# A nanobody against a *Nitrospira* nucleotidyltransferase domain

The site on this nucleotidyltransferase domain-containing protein, from an unclassified *Nitrospira*, is largely helical and mixes hydrocarbon side chains with charged and polar ones. A binder must cover the former without depriving the latter of hydrogen bonds. Every structure and outcome here is predicted, and none is measured.

Target: MATPVTTTVDRARLTAIADRLRRDYGAARIILFGSAARDMVTAHSDIDLLVIAETRERFYERAASVLRTVRELSYGLPLAPIVLTAKELQARLDRGDQFMAEVVGTGVDL

Starting nanobody: QVQLVESGGGLVQPGRSLRLSCAASGYTISEYFVAWYRQAPGKQRELVASISSSGRTNYADSVKGRFTISRDNGKNTVYLQMNSLKPEDTAVYYCNVGVSPYWGQGTQVTVSS

Predicted structure:
């Protein structure tokens, strides 16, 4: 079944996802960014989340863990989580990662 | 409790200067990346300038050469010196440390004849 095209993602649903991540993944900050934050979602758009959480998982394992944590709430949504610890985010910002500076300053905190 | 308080905004004529302050409590601000963002009415918030924990600075192209970000560790404060102000610099200015979800109320800068 093809994913329907939407111009706006249900904010109540995204808030519920963020609440679950705070509760069950220990997320300290969850930021919606990209096209969904600008209400420009198309059929091929991901819903991009930056999740700041303390985790010992290796970087490439974290997206799957987030998706499992919110599976019941996220059915049918093309979530694309990026997960960083606070220390990792700080290091990227200090190295001059302009993309990350834009995400944290211009994204929508959930 | 962590707080950032922006101040120093005002109404000024084009070509004039303002200095914005970002005063922190609950952080030792010198240990963090700090950035200034701005949001004009009806527009998305945009990155203006940043200063790393080591003092490395970056600027948006639209402000490069006119704005300077700096830090005073003794006052636990980051500044944005804004020279040669233009009407397009009109916005609410916010500072943020990146790792914190806290956003202050911002400080209004209006550049108008």
């Amino acid at each position: 079944m093809a994913t329907p095209v939407t111009t706006t993602v249900d904010r109540a649903r995204l808030t519920a996802i963020a609440d679950r991540l705070r509760r069950d993944y220990g997320a300290a900050r969850i930021i919606l960014f990209g096209s969904a934050a600008r209400d420009m979602v198309t059929a091929h758009s991901d819903i991009d989340l930056l999740v700041i959480a303390e985790t010992r998982e290796r970087f490439y394992e974290r997206a799957a863990s987030v998706l499992r944590t919110v599976r019941e709430l996220s059915y049918g949504l093309p979530l694309a989580p990026i997960v960083l610890t606070a220390k990792e985010l700080q290091a990227r910002l200090d190295r001059g990662d302009q993309f990350m500076a834009e995400v944290v300053g211009t994204g929508v905190d959930l | 409790q962590v707080q950032l308080v922006e101040s120093g905004g005002g109404l000024v004529q084009p070509g004039r200067s303002l200095r914005l302050s970002c005063a922190a409590s609950g952080y030792t601000i010198s240990e963090y990346f700090v950035a200034w963002y701005r949001q004009a009415p009806g527009k998305q918030r945009e990155l203006v300038a940043s200063i790393s924990s080591s003092g490395r600075t970056n600027y948006a192209d639209s402000v490069k050469g006119r704005f300077t970000i700096s830090r005073d560790n003794g006052k636990n404060t980051v500044y944005l010196q804004m020279n040669s102000l233009k009407p397009e610099d009109t916005a609410v200015y916010y500072c943020n440390v990146g790792v914190s979800p806290y956003w202050g109320q911002g400080t209004q800068v209006t550049v108008s004849s």

Numbering runs sequentially along each chain, not by an antibody scheme. All replacements are in the nanobody, and each variant is built on and compared with the running best, initially the starting design.

## Phenylalanine 33 to valine

Phe33, in the first binding loop (CDR1), packs against the target's Leu93 and Ala101. With valine, the design ranks far lower and has no reliable docked structure. The shorter side chain probably cannot span this hydrophobic patch.

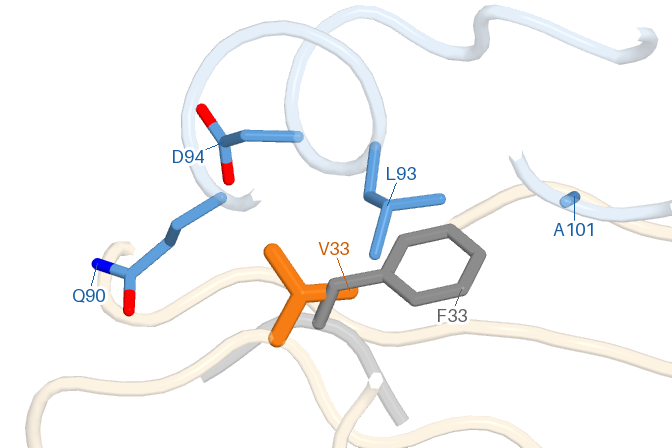
Phenylalanine 33 to valine near the target's Leu93 and Ala101, with the old side chain gray, the new orange and target residues blue. Here and below, any dashes link polar atoms that lie close in one sampled model; the text counts only contacts that most of the models share.

## Serine 52 to arginine, serine 53 to glutamine, glycine 98 to tryptophan

In CDR2, Ser52 rests against the target's Asp94 and Ser53 hydrogen-bonds to it. In CDR3, the Gly98 backbone bonds to the target's Arg29. The predicted loss is large, and the placement becomes uncertain. All three residues grow, so crowding is plausible, but none can be singled out.

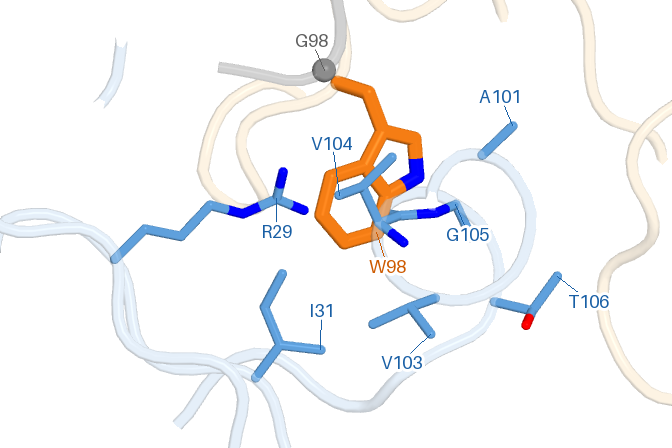
Glycine 98 to tryptophan, overlaid on the earlier pose near the target's Arg29 and Val104.

## Tyrosine 32 to asparagine, glycine 98 to leucine

Tyr32 grazes the target's Gln90, while Gly98 bonds to its Arg29. This variant ranks lower. Leu98 keeps the backbone bond and meets the target's Leu89, Gln90 and Leu93, but the binder's Val99 loses its packing and Tyr37 its bond to the target's Ala101. Leucine may merely displace a neighbour, although Asn32 could also contribute.

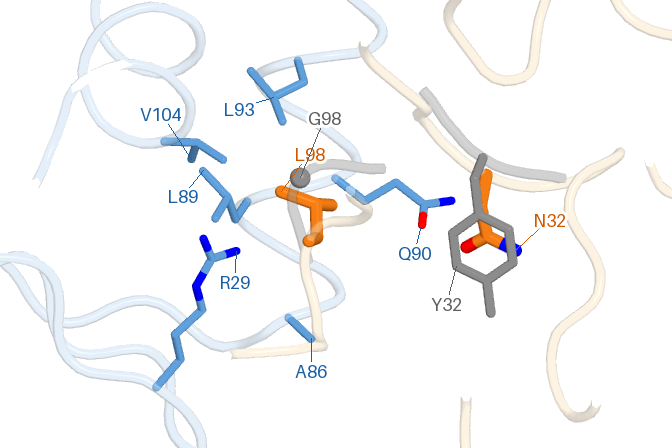
Tyrosine 32 to asparagine and glycine 98 to leucine, with the target's Arg29, Leu89, Gln90 and Leu93.

## Glutamate 31 to leucine, valine 97 to tyrosine, proline 101 to aspartate

Glu31 and Val97 only brush the target's Gln90, and Pro101 lies against its Arg29. By the model, the variant is much less likely to bind. No dependable complex emerges to show which replacement is responsible.

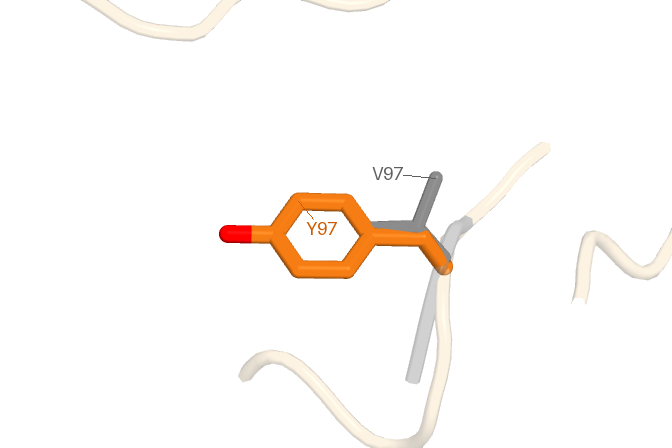
Valine 97 to tyrosine, overlaid on the earlier pose, with no target residue close enough to draw.

## Tyrosine 32 to arginine, valine 34 to isoleucine, arginine 56 to lysine

Tyr32 skims the target's Gln90, Val34 has no steady partner, and Arg56 bonds to the backbone of the target's Arg95. The variant ranks higher and becomes the running best.

Arg32 packs on the target's Gln90 and forms a salt bridge with Asp94, while Ile34 and Lys56 make no lasting contact. Bonding around that aspartate rearranges and now includes the binder's Phe33 backbone. The binder's Leu47 also reaches the target's Ala101, and Ser50 bonds to the target's Gln98. Charge pairing is an attractive explanation, but it is not isolated.

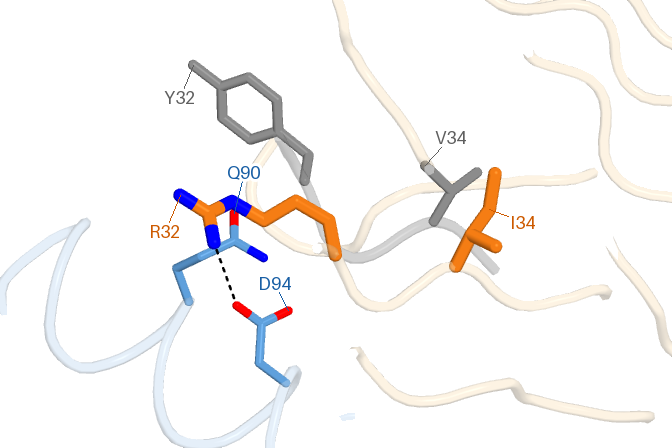
Tyrosine 32 to arginine and valine 34 to isoleucine, with the target's Gln90 and Asp94.

## Phenylalanine 33 to asparagine

Phe33 now combines packing on the target's Leu93 and Ala101 with a backbone bond to Asp94. Asparagine brings a large predicted loss and no settled pose. A small polar amide is presumably a poor cover for hydrocarbon.

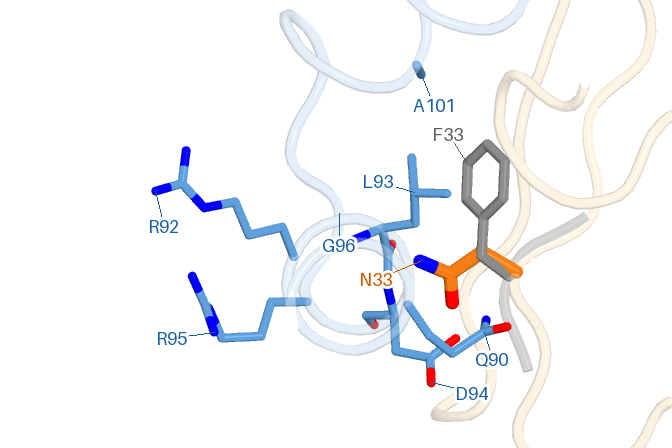
Phenylalanine 33 to asparagine, overlaid on the earlier pose near the target's Leu93, Asp94 and Ala101.

## Phenylalanine 33 to tyrosine, serine 53 to aspartate, asparagine 58 to phenylalanine

Phe33 covers the hydrophobic patch, Ser53 bonds to the target's Asp94, and Asn58 leans on its Gln98. Together the replacements rank lower.

Phe58 preserves its contact, but Tyr33 keeps only the target's Leu93. Asp53 brings like charge close to the target's Asp94, and the binder's Arg32 loses its salt bridge. Either the added hydroxyl or repulsion could be the cost.

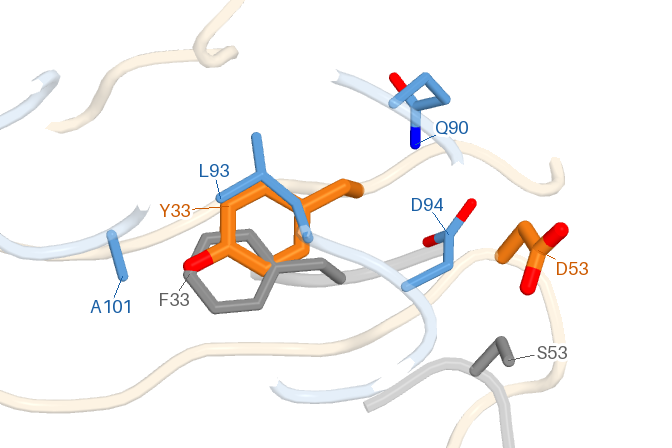
Phenylalanine 33 to tyrosine and serine 53 to aspartate, with the target's Leu93, Asp94 and Ala101.

## Phenylalanine 33 to proline, proline 101 to glutamine

Phe33 sits on the target's Leu93 and Ala101, and Pro101 on its Arg29. The ranking falls steeply, and docking is unresolved. Proline removes both the aromatic ring and a backbone hydrogen-bond donor, which may suffice, though Gln101 could share the cost.

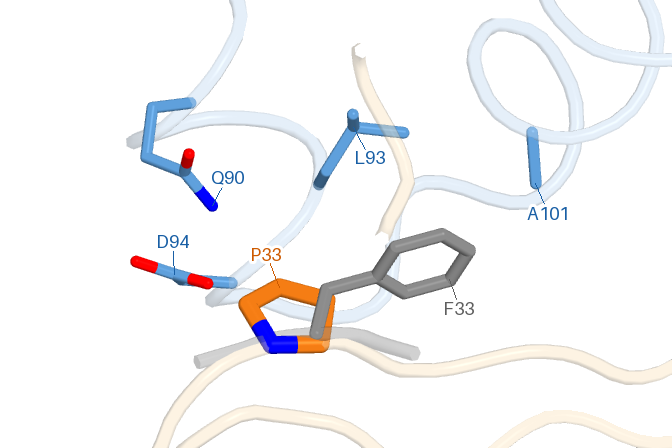
Phenylalanine 33 to proline, overlaid on the earlier pose near the target's Leu93, Asp94 and Ala101.

## Phenylalanine 33 to aspartate

The Phe33 ring lies on the hydrophobic patch, beside the target's Asp94. Aspartate makes binding far less likely, by the model, and no credible pose remains. A carboxylate is costly to strip of water, probably more so near another acid.

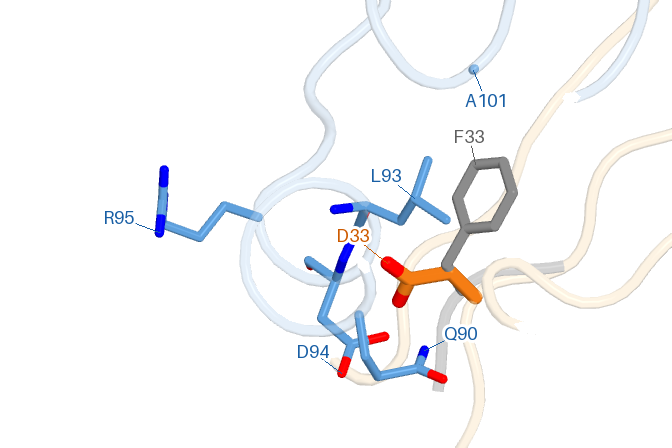
Phenylalanine 33 to aspartate, overlaid on the earlier pose near the target's Leu93, Asp94 and Ala101.

## Glycine 98 to proline

Gly98 meets the target's Arg29 through its backbone alone. The result is a predicted loss. Pro98 retains that bond and adds packing on the target's Leu93 and Val104, but the binder's Arg32 and Phe33 lose their polar links to the target's Asp94. Filling this space seems to shift the other loops.

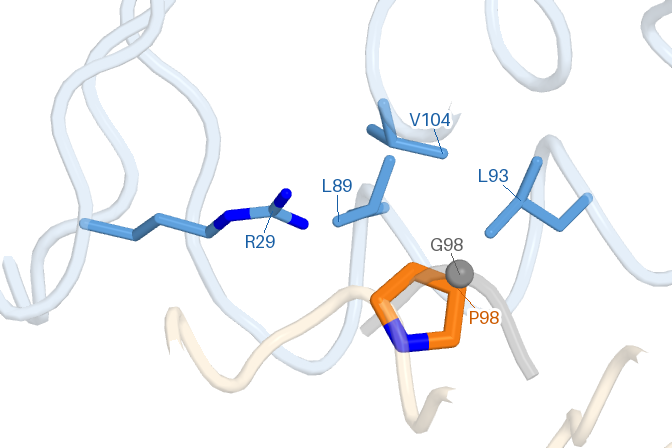
Glycine 98 to proline, with the target's Arg29, Leu93 and Val104.

## Phenylalanine 33 to serine, serine 53 to proline, serine 100 to isoleucine

Phe33 spans the target's Leu93 and Ala101, Ser53 bonds to its Asp94, and Ser100 scarcely reaches its Arg29. This combination ranks far lower.

Ser33 bonds to the backbone of the target's Leu93 but misses Ala101. Pro53 packs without hydrogen bonding, and Ile100 finds no stable partner. The new bond apparently cannot repay these combined losses.

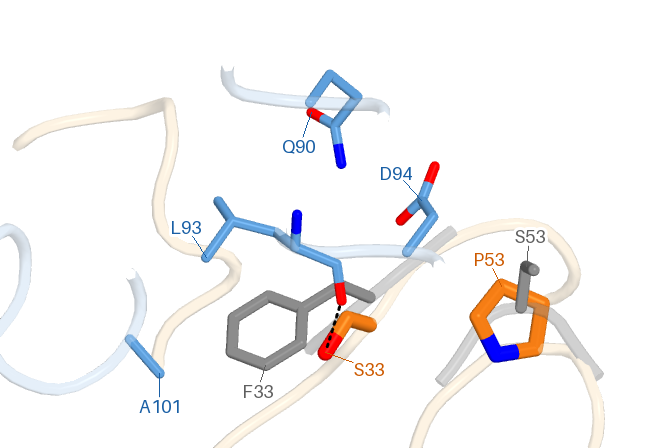
Phenylalanine 33 to serine and serine 53 to proline, with the target's Leu93, Asp94 and Ala101.

## Serine 52 to glycine, serine 54 to glycine

Ser52 lightly touches the target's Asp94, Arg95 and Gly96, while Ser54 has no steady contact. A predicted gain makes this the running best. The glycines offer almost no contact themselves, but the binder's Lys56 now bonds to the backbone of the target's Arg95. A trimmer, more flexible CDR2 may settle more easily.

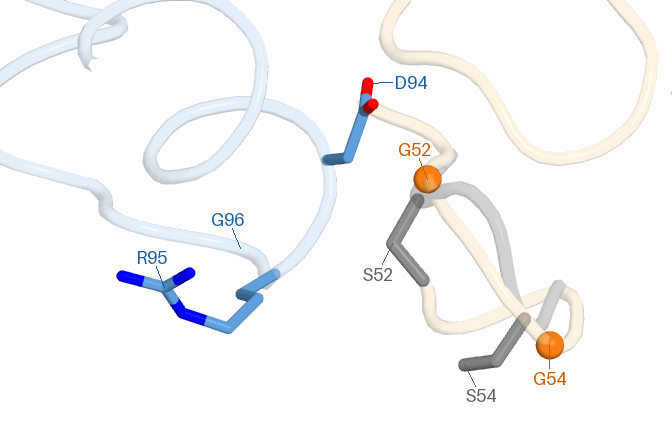
Serines 52 and 54 to glycine, with the target's Asp94, Arg95 and Gly96.

## Serine 53 to aspartate

Ser53 packs on the target's Asp94 and bonds to its backbone through both main chain and hydroxyl. The variant ranks higher and is carried forward.

Asp53 keeps the packing and the main-chain bond, so the contacts do not explain the gain. The like-charge approach seen earlier is absent, perhaps because the flanking glycines let the loop adjust.

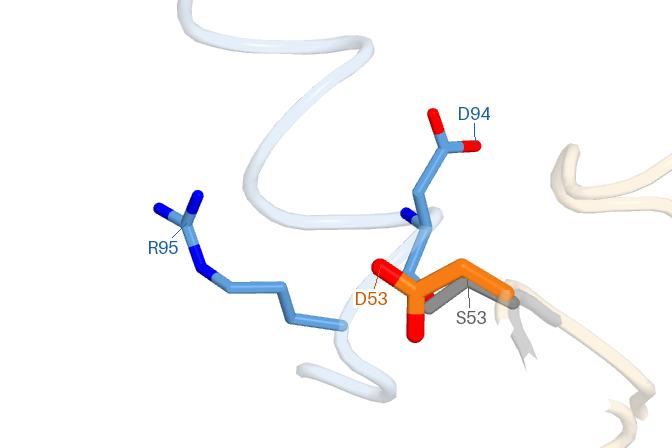
Serine 53 to aspartate, with the target's Asp94 and Arg95.

## Glycine 98 to arginine

Gly98 still bonds to the target's Arg29. With arginine, the model rates binding as much less likely. The backbone bond survives, but the binder's Leu47 leaves the target's Ala101, and Val99 leaves the target's Leu89. As with other residues here, added bulk appears to disturb neighbouring contacts.

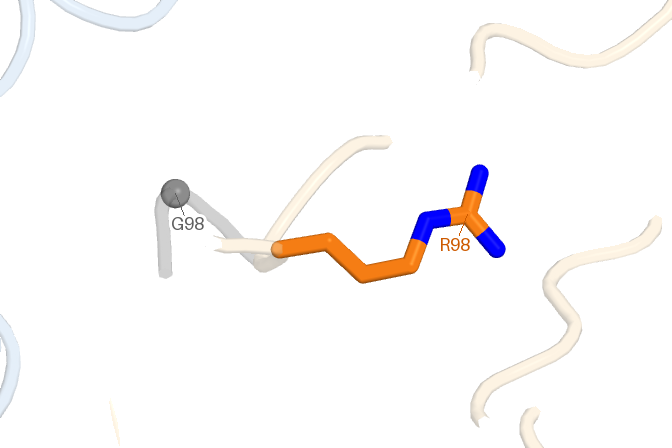
Glycine 98 to arginine, with the old binder overlaid on the new pose and no target residue close enough to draw.

## Arginine 32 to asparagine, serine 50 to glutamine, lysine 56 to aspartate

Arg32 now packs on the target's Asp94, Ser50 bonds to its Gln98, and Lys56 bonds to its Arg95 backbone. A large predicted loss follows.

Gln50 finds the backbone of the target's Gly96, but Asn32 makes only glancing contact and Asp56 nothing steady. Losing positive charge near the target's Asp94 may matter, though the effects cannot be separated.

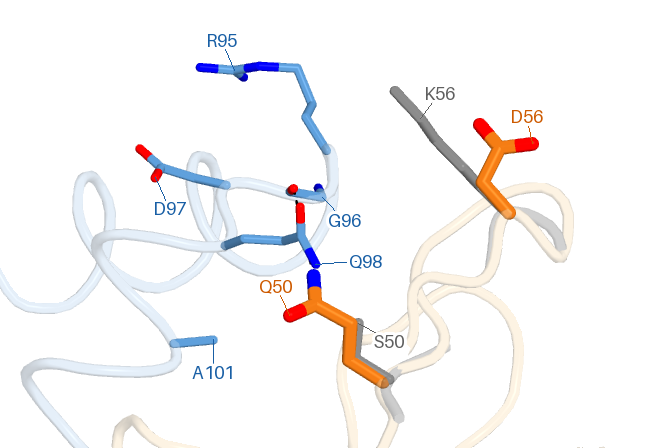
Serine 50 to glutamine and lysine 56 to aspartate, with the target's Arg95, Gly96 and Gln98.

## Phenylalanine 33 to leucine

Phe33 continues to bridge the target's Leu93 and Ala101. Leucine ranks far lower. It keeps the target's Leu93 and the backbone bond to Asp94 but misses Ala101, and the binder's Tyr27 loses its bond to the target's Gln90. Hydrophobicity alone seems insufficient without the ring's reach and shape.

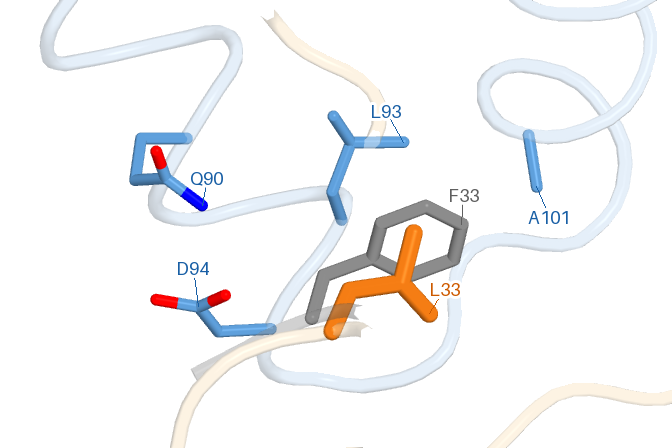
Phenylalanine 33 to leucine, with the target's Gln90, Leu93, Asp94 and Ala101.

## Asparagine 58 to aspartate

Asn58 rests against the target's Gln98. The ranking is essentially unchanged, and the running best keeps asparagine. Asp58 packs in the same way, suggesting that this contact tolerates a negative charge.

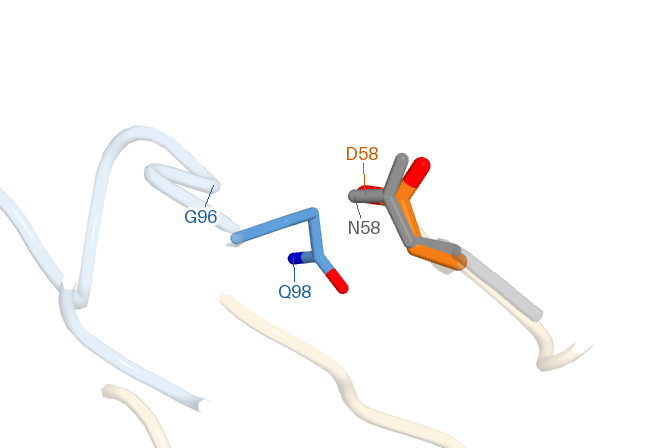
Asparagine 58 to aspartate, with the target's Gly96 and Gln98.

## Glycine 98 to glutamate, proline 101 to tyrosine

Gly98 and Pro101 both engage the target's Arg29, by backbone bonding and packing respectively. The variant drops far down the ranking and cannot be placed reliably. Glutamate might in principle pair with arginine, but either larger residue could crowd CDR3.

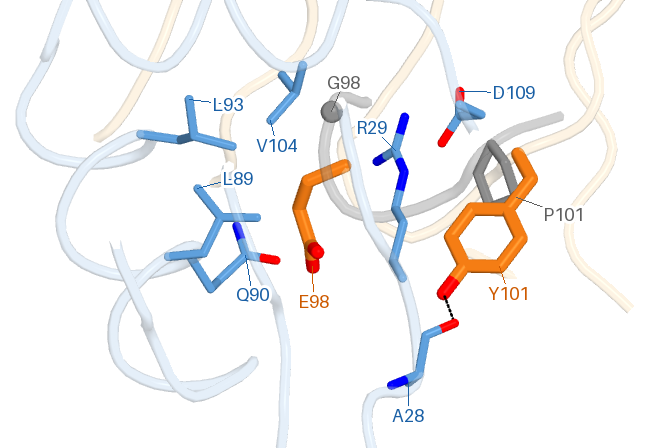
Glycine 98 to glutamate and proline 101 to tyrosine, with the target's Arg29, Leu93 and Val104.

## What the predictions favor

The best design carries Arg32, Ile34, Gly52, Asp53, Gly54 and Lys56. It ranks far above the start, with a confidently predicted interface.

Final nanobody: QVQLVESGGGLVQPGRSLRLSCAASGYTISERFIAWYRQAPGKQRELVASIGDGGKTNYADSVKGRFTISRDNGKNTVYLQMNSLKPEDTAVYYCNVGVSPYWGQGTQVTVSS

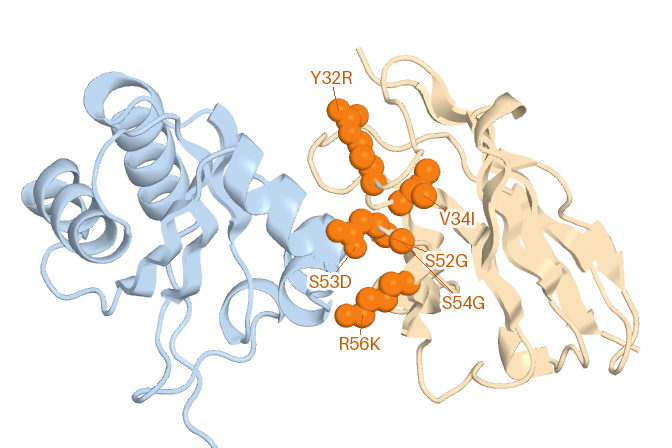
The final complex, with the target pale blue, the binder pale orange and side chains that differ from the start as orange spheres.

The predictions favor phenylalanine at binder position 33, spanning the target's Leu93 and Ala101, and glycine at 98, bonding to the target's Arg29. Every variant altering either ranks lower, even when it adds contacts. Nearby, the binder's Val99 covers the target's Leu89 and Gln90, and Pro101 lies on the target's Arg29. Framework residues Tyr37, Arg45, Leu47 and Trp103 hold the target's surface around Ala101 and Gly105, though none is varied.

Around the target's Asp94 and Arg95, the favored binder has long, positive side chains at 32 and 56, and aspartate at 53 between glycines. Only that aspartate's benefit is shown in isolation, and the Arg32 salt bridge does not persist in the final model. Position 58 accepts asparagine or aspartate. The predictions argue against smaller or more polar residues at 33, added bulk at 98, and new contacts that dislodge existing ones.